Designing a minibinder against a bacterial outer membrane efflux protein

The target was a bacterial outer membrane efflux protein, with this sequence: MMQLSYYPDAIVQAAQRVNEIDSQLMAVQQQINRFEGNADRSASFDMDLKNDAQRKARRFEVLLVNQEYQKAIDTQIRLTGDKANAIAHLEYLRNQFSVAKLEARLAIAQQLTNFESRELVGL

The starting design was a 70-residue minibinder: MKELVKKVKDFRDNQIYREKNAKDNQKENPDNPEMFDLLMGKIMPPDDIAFLKDAEKRVAKLQKLEKARQ

This is the structural model for those sequences.
Amino acid sequence: MMQLSYYPDAIVQAAQRVNEIDSQLMAVQQQINRFEGNADRSASFDMDLKNDAQRKARRFEVLLVNQEYQKAIDTQIRLTGDKANAIAHLEYLRNQFSVAKLEARLAIAQQLTNFESRELVGL
Amino acid sequence: MKELVKKVKDFRDNQIYREKNAKDNQKENPDNPEMFDLLMGKIMPPDDIAFLKDAEKRVAKLQKLEKARQ
Repeated sequence: MMQLSYYPDAIVQAAQRVNEIDSQLMAVQQQINRFEGNADRSASFDMDLKNDAQRKARRFEVLLVNQEYQKAIDTQIRLTGDKANAIAHLEYLRNQFSVAKLEARLAIAQQLTNFESRELVGL
Repeated sequence: MKELVKKVKDFRDNQIYREKNAKDNQKENPDNPEMFDLLMGKIMPPDDIAFLKDAEKRVAKLQKLEKARQ
């Protein structure tokens, strides 16, 4: 259990880490959206494609061979996991801080009672 | 009594530091009001503030009584 003063800064830093990962996820999602939009346009502009099944197949092939798209998908999966871990760490710190606060309050309350009881008896 | 006074002071200092950290985070992340509320409210619930005020009053009374006996 760390001292009570450790937790406010640690919690802010953990929250900022979650925000950083969210920002990266938003950027990767936009990149993914652009690749998927380009694949959709490629399928729409080819007049040899005659039905939705053919257009879906073309879209799939365009994305499958696009290494930058595959890297973006892999990055999104990794960042999703990193975010879950960052949130778990933040919750851990919050819980530890709650315990540390409770312990500090109990110690103060006990000492207050002890001194107040001594004053009552001494009177 | 020195130990009790220190514990109460340390608890008060933690409150001040929590408030500073929440304000600093708000400046860096102005579009995230939920984080500010968390740093100000949920990690510093109102009953912690009430506890601190009561503890400070009780310590002040005890110090006054101790001084009067010296």

Every structure and binding outcome here was predicted by computation, and none was measured.

The first variant was L4V+F51D. Binder L4, in helix 1, lay against target Q111, L112 and F115, while F51, in helix 3, rested on target R105 and I108. The modelled interaction got far weaker, with no reliable placement of the binder. Shortening one hydrophobic side chain and putting a charge on another probably undermined this patch.

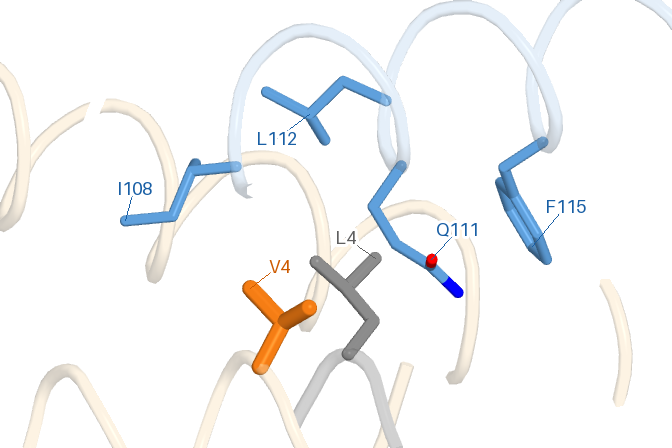
L4V beside target I108, Q111, L112 and F115, with the old side chain gray, the new one orange and target residues blue. Each close-up shows one of several predicted models, with close polar atoms joined by dashes; the text follows the consensus of the predictions, so the two can differ.

Next came N29S, at a binder loop residue that only grazed target Q16 and N19. The result was a much weaker modelled interaction and an uncertain binding position. Such slight contacts did not explain so large a loss.

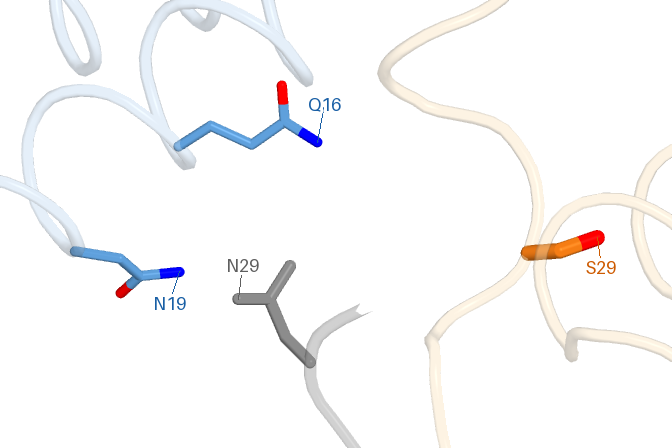
N29S, overlaid on the earlier pose, near target Q16 and N19.

L4Q+M35H changed the leucine beside target Q111, L112 and F115, and a helix 2 methionine touching target A15. The modelled interaction weakened sharply, leaving no dependable complex. Polar replacements may have suited these largely nonpolar contacts poorly, though neither was tested alone.

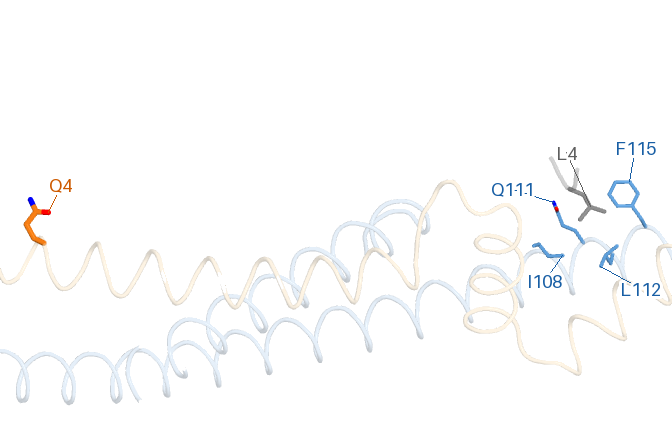
L4Q, overlaid on the earlier pose, with target I108, Q111, L112 and F115.

In F11E+P45W, the helix 1 phenylalanine had touched the target's L4, A104, R105 and I108, and the loop proline had brushed target K101. The modelled interaction got weaker. W45 leaned on K101, but E11 hardly reached the target, and binder N21 lost target V12. The new contact may not have repaid the lost packing.

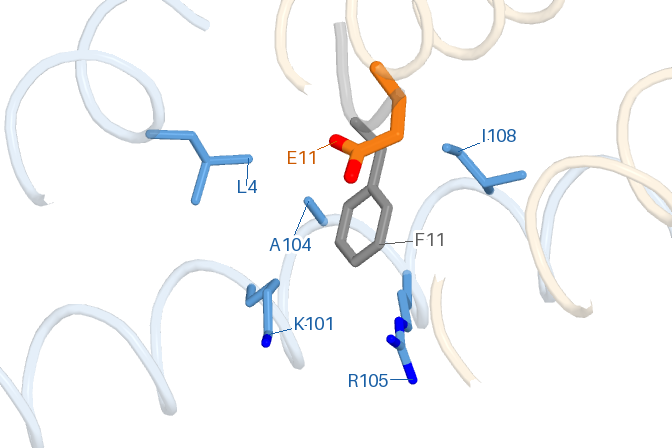
F11E among target L4, K101, A104, R105 and I108.

L4N+L65F replaced the leucine at target Q111, L112 and F115, and a helix 3 leucine against target E119. This pair made the modelled interaction far weaker, and the binder could not be placed with confidence. Three paired mutations of binder L4 now suggested a need for a sizeable hydrophobic side chain there, although none isolated it.

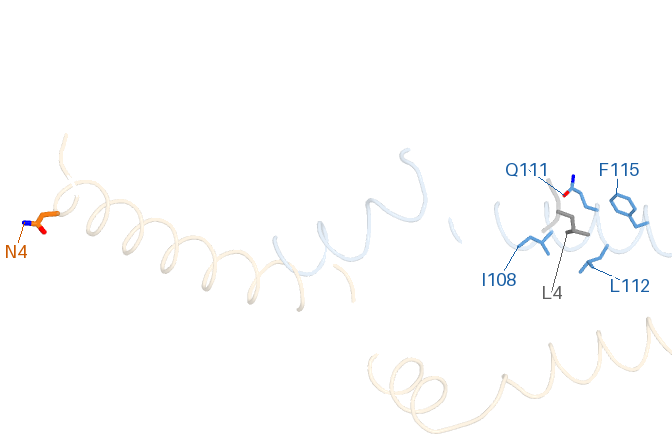
L4N, overlaid on the earlier pose, with target I108, Q111, L112 and F115.

D48E lengthened a helix 3 acid that formed salt bridges with target K101 and R105. The modelled interaction was essentially unchanged, so the starting design remained the parent sequence. E48 lost R105 but kept its bridge to K101 and packed against it, perhaps an even trade.

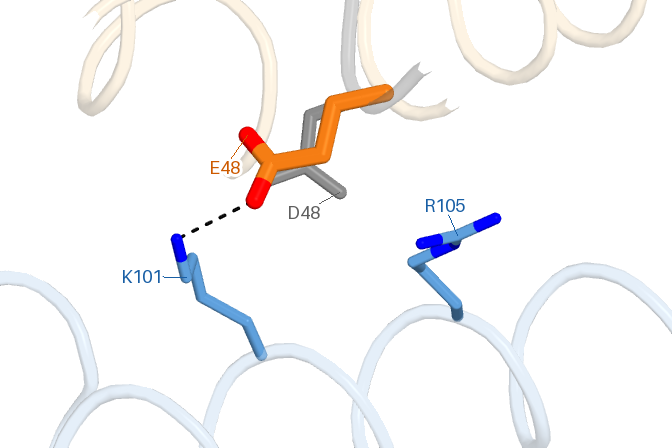
D48E with target K101 and R105.

N21L altered a helix 1 asparagine lying against target V12. The modelled interaction got stronger, and this variant became the parent sequence. L21 settled on target P8, although binder N32 lost its hydrogen bond to target N19. Leucine probably matched the nonpolar surface around P8 and V12 better than an amide did.

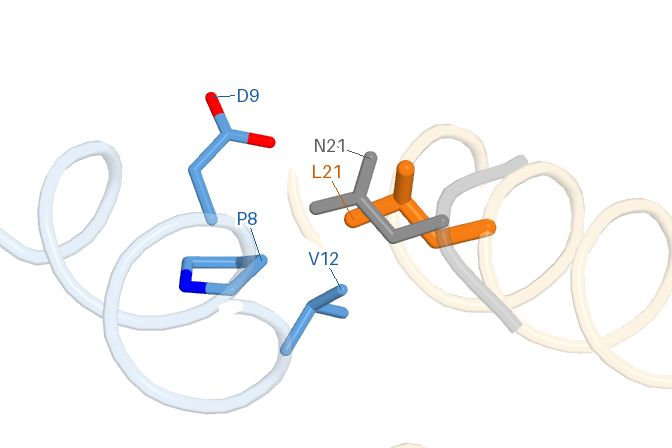
N21L with target P8, D9 and V12.

K42D+I43F changed two helix 2 neighbours, neither in steady contact with the target. Together they strengthened the modelled interaction, and both were carried forward. D42 formed a salt bridge with target R94 and a backbone hydrogen bond with K101, while F43 nestled among target P8, I11, V12 and F97. Removing a positive charge near basic residues could have helped, as could filling a hydrophobic patch with a ring.

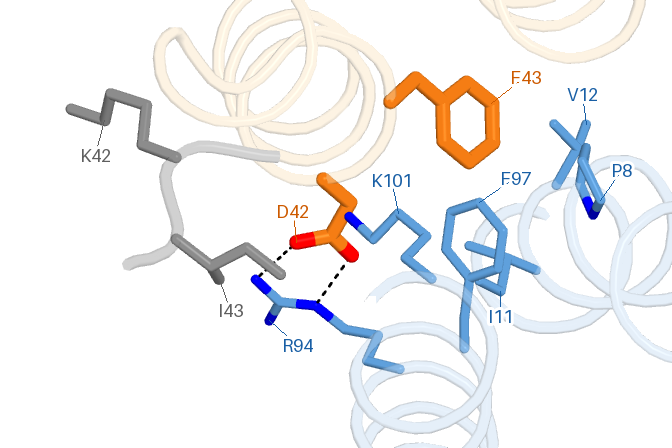
K42D+I43F, with the old binder overlaid on the new pose, among target P8, I11, V12, R94, F97 and K101.

L38M exchanged a helix 2 leucine resting on target R94. The modelled interaction held steady, and the parent sequence kept its leucine. Methionine made the same contact, suggesting that either nonpolar side chain could lie along the arginine.

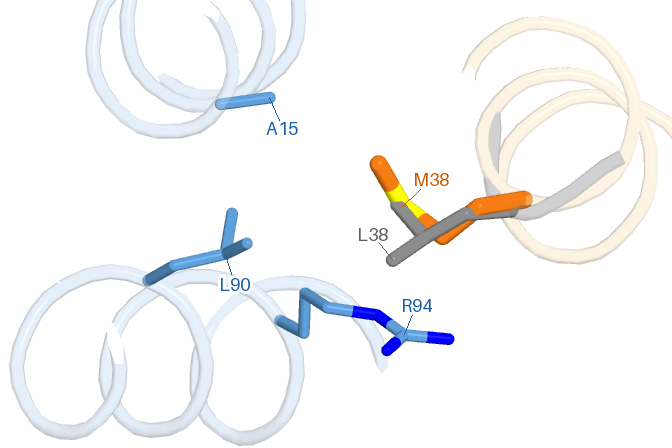
L38M near target A15, L90 and R94.

Then came L4I+D42S. Binder L4 touched target Q111, L112 and F115, and D42 engaged target R94 and K101. Little changed in the strength of the modelled interaction, and the pair was set aside. I4 kept the packing and added target I108. S42 retained the backbone bond with K101 and hydrogen-bonded to R94, so the salt bridge appeared dispensable.

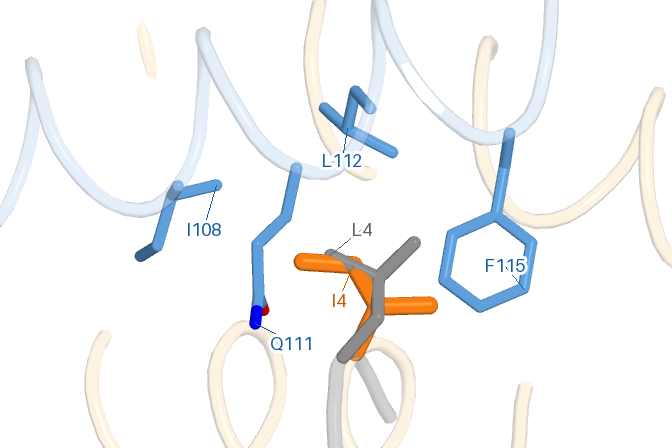
L4I with target I108, Q111, L112 and F115.

L65K put lysine in place of the helix 3 leucine against target E119. The modelled interaction stayed about the same, and the parent sequence stood. Despite their opposite charges, K65 scarcely reached E119 and formed no salt bridge, so this position probably contributed little.

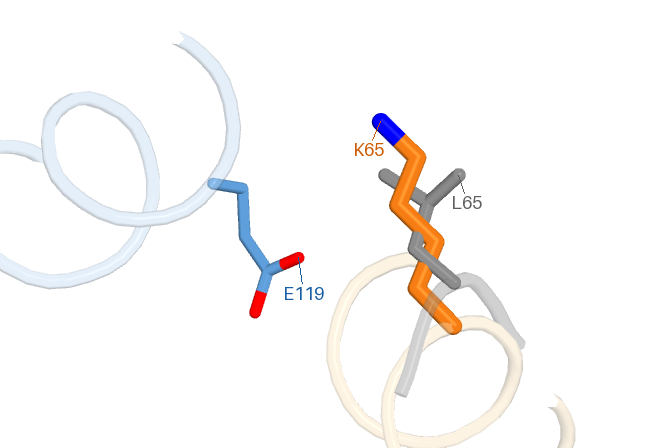
L65K near target E119.

R18G removed a helix 1 side chain that touched target P8 and F97 and held its positive charge close to target K101. A stronger modelled interaction followed, and the mutation joined the parent sequence. G18 only skimmed P8, but binder N14 now reached that proline, and F11 traded target I108 for K101. Relief of charge repulsion plausibly outweighed the lost packing and glycine's usual cost in a helix.

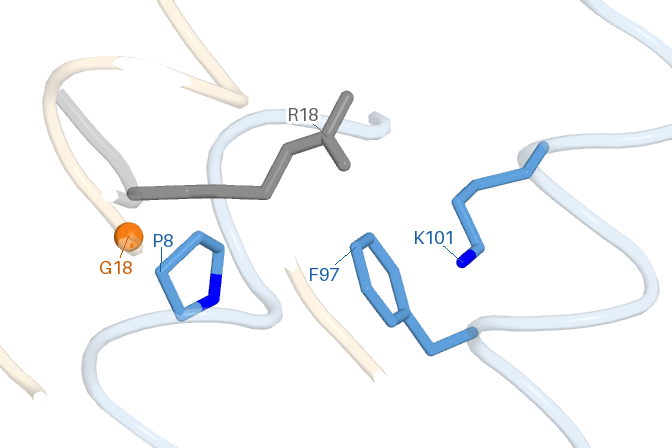
R18G with target P8, F97 and K101.

R69K swapped the helix 3 arginine that formed a salt bridge with target E119. It left the modelled interaction about where it was and was not kept. Lysine made the same bridge, so either positive side chain seemed to serve.

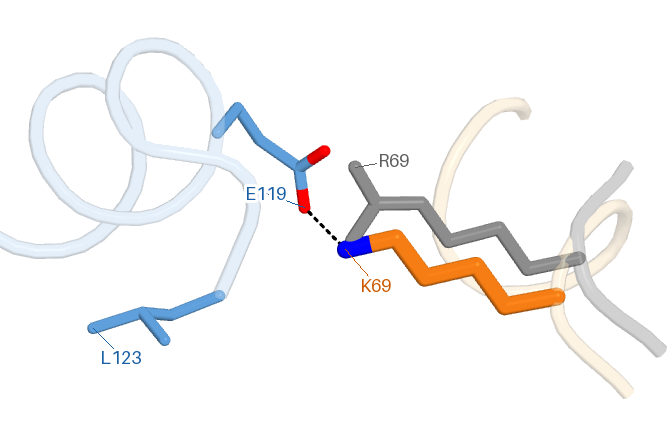
R69K near target E119 and L123.

In Y17H+D47T, the helix 1 tyrosine had lain on target P8 and D9, hydrogen-bonding to the latter, and the helix 3 aspartate had paired with target R105. The modelled interaction was no stronger or weaker to speak of, and neither mutation was retained. H17 preserved the bond to D9, while T47 made only glancing contact with R105. Binder D48, also paired with R105 in the parent sequence, may have cushioned the loss.

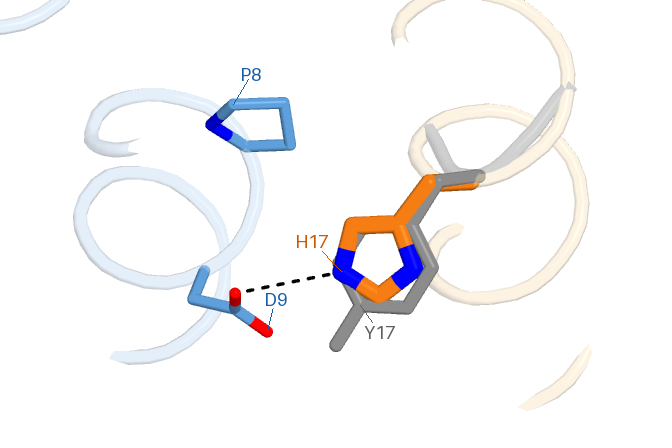
Y17H with target P8 and D9.

L4I+F11S changed two helix 1 residues: the leucine against target I108, Q111, L112 and F115, and the phenylalanine against target L4, K101, A104 and R105. The modelled interaction came out about level, leaving the parent sequence in place. I4 kept all of that packing except F115, S11 had little contact, and binder N29 gained a hydrogen bond to target N19. The ring thus seemed dispensable here, and the earlier loss with F11E+P45W may have reflected the added charge, the tryptophan or the different parent sequence.

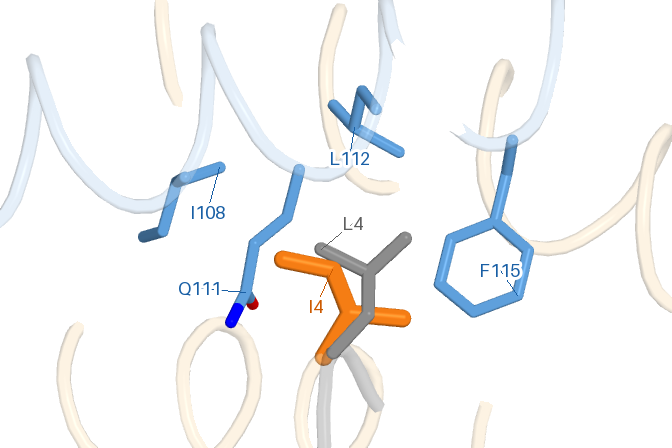
L4I beside target I108, Q111, L112 and F115.

N29W+D42S replaced the loop asparagine that just reached target N19, and the aspartate contacting target R94, F97 and K101. The modelled interaction grew stronger, and both mutations were kept. W29 spread across target N19, E20 and S23, S42 hydrogen-bonded to R94 and kept the backbone bond with K101, and binder M35 gained target V18 and L90. The broad tryptophan ring was the likelier cause, since D42S had appeared in a neutral pair, but neither was tested alone.

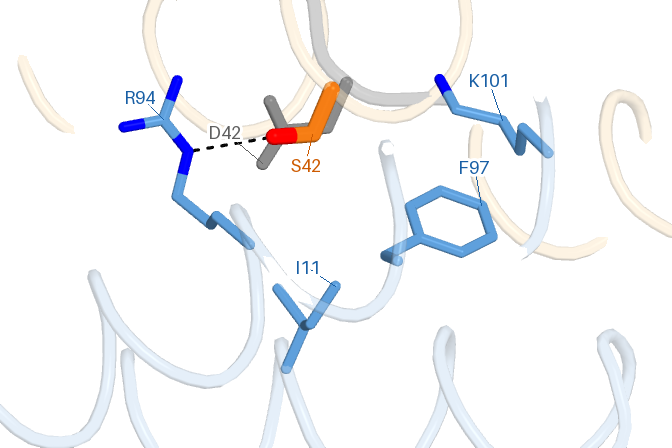
D42S with target I11, R94, F97 and K101.

That variant was the best overall, with a far stronger modelled interaction than the start and a confidently predicted interface. It carried R18G+N21L+N29W+K42S+I43F, giving this sequence: MKELVKKVKDFRDNQIYGEKLAKDNQKEWPDNPEMFDLLMGSFMPPDDIAFLKDAEKRVAKLQKLEKARQ

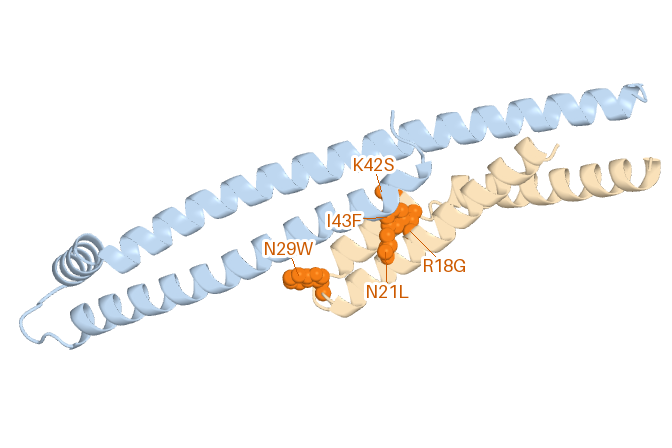
The final complex, with the target pale blue, the binder pale orange and side chains that differ from the start as orange spheres.

So what did this target want from a binder? The predictions favored hydrophobic coverage of two patches. Binder L21 and F43 covered the one around target P8, I11, V12 and F97. Leucine or isoleucine at binder position 4, along with F51, covered the one around target I108, L112 and F115. A large aromatic residue at binder position 29 extended the interface toward target S23. Most of these preferences rested on paired mutations.

Around those patches, the predictions favored serine or aspartate at binder position 42, facing target R94, and glycine over arginine at 18. They accepted either acid at 48 for target K101, and arginine or lysine at 69 for target E119. Binder positions 17, 38, 47 and 65 tolerated some change, as did 11 with serine. The things to avoid, by these predictions, were positive charge near target R94 and K101, serine at binder position 29 and, with less certainty about each one's share, smaller or polar residues at 4 and acids at 11 or 51.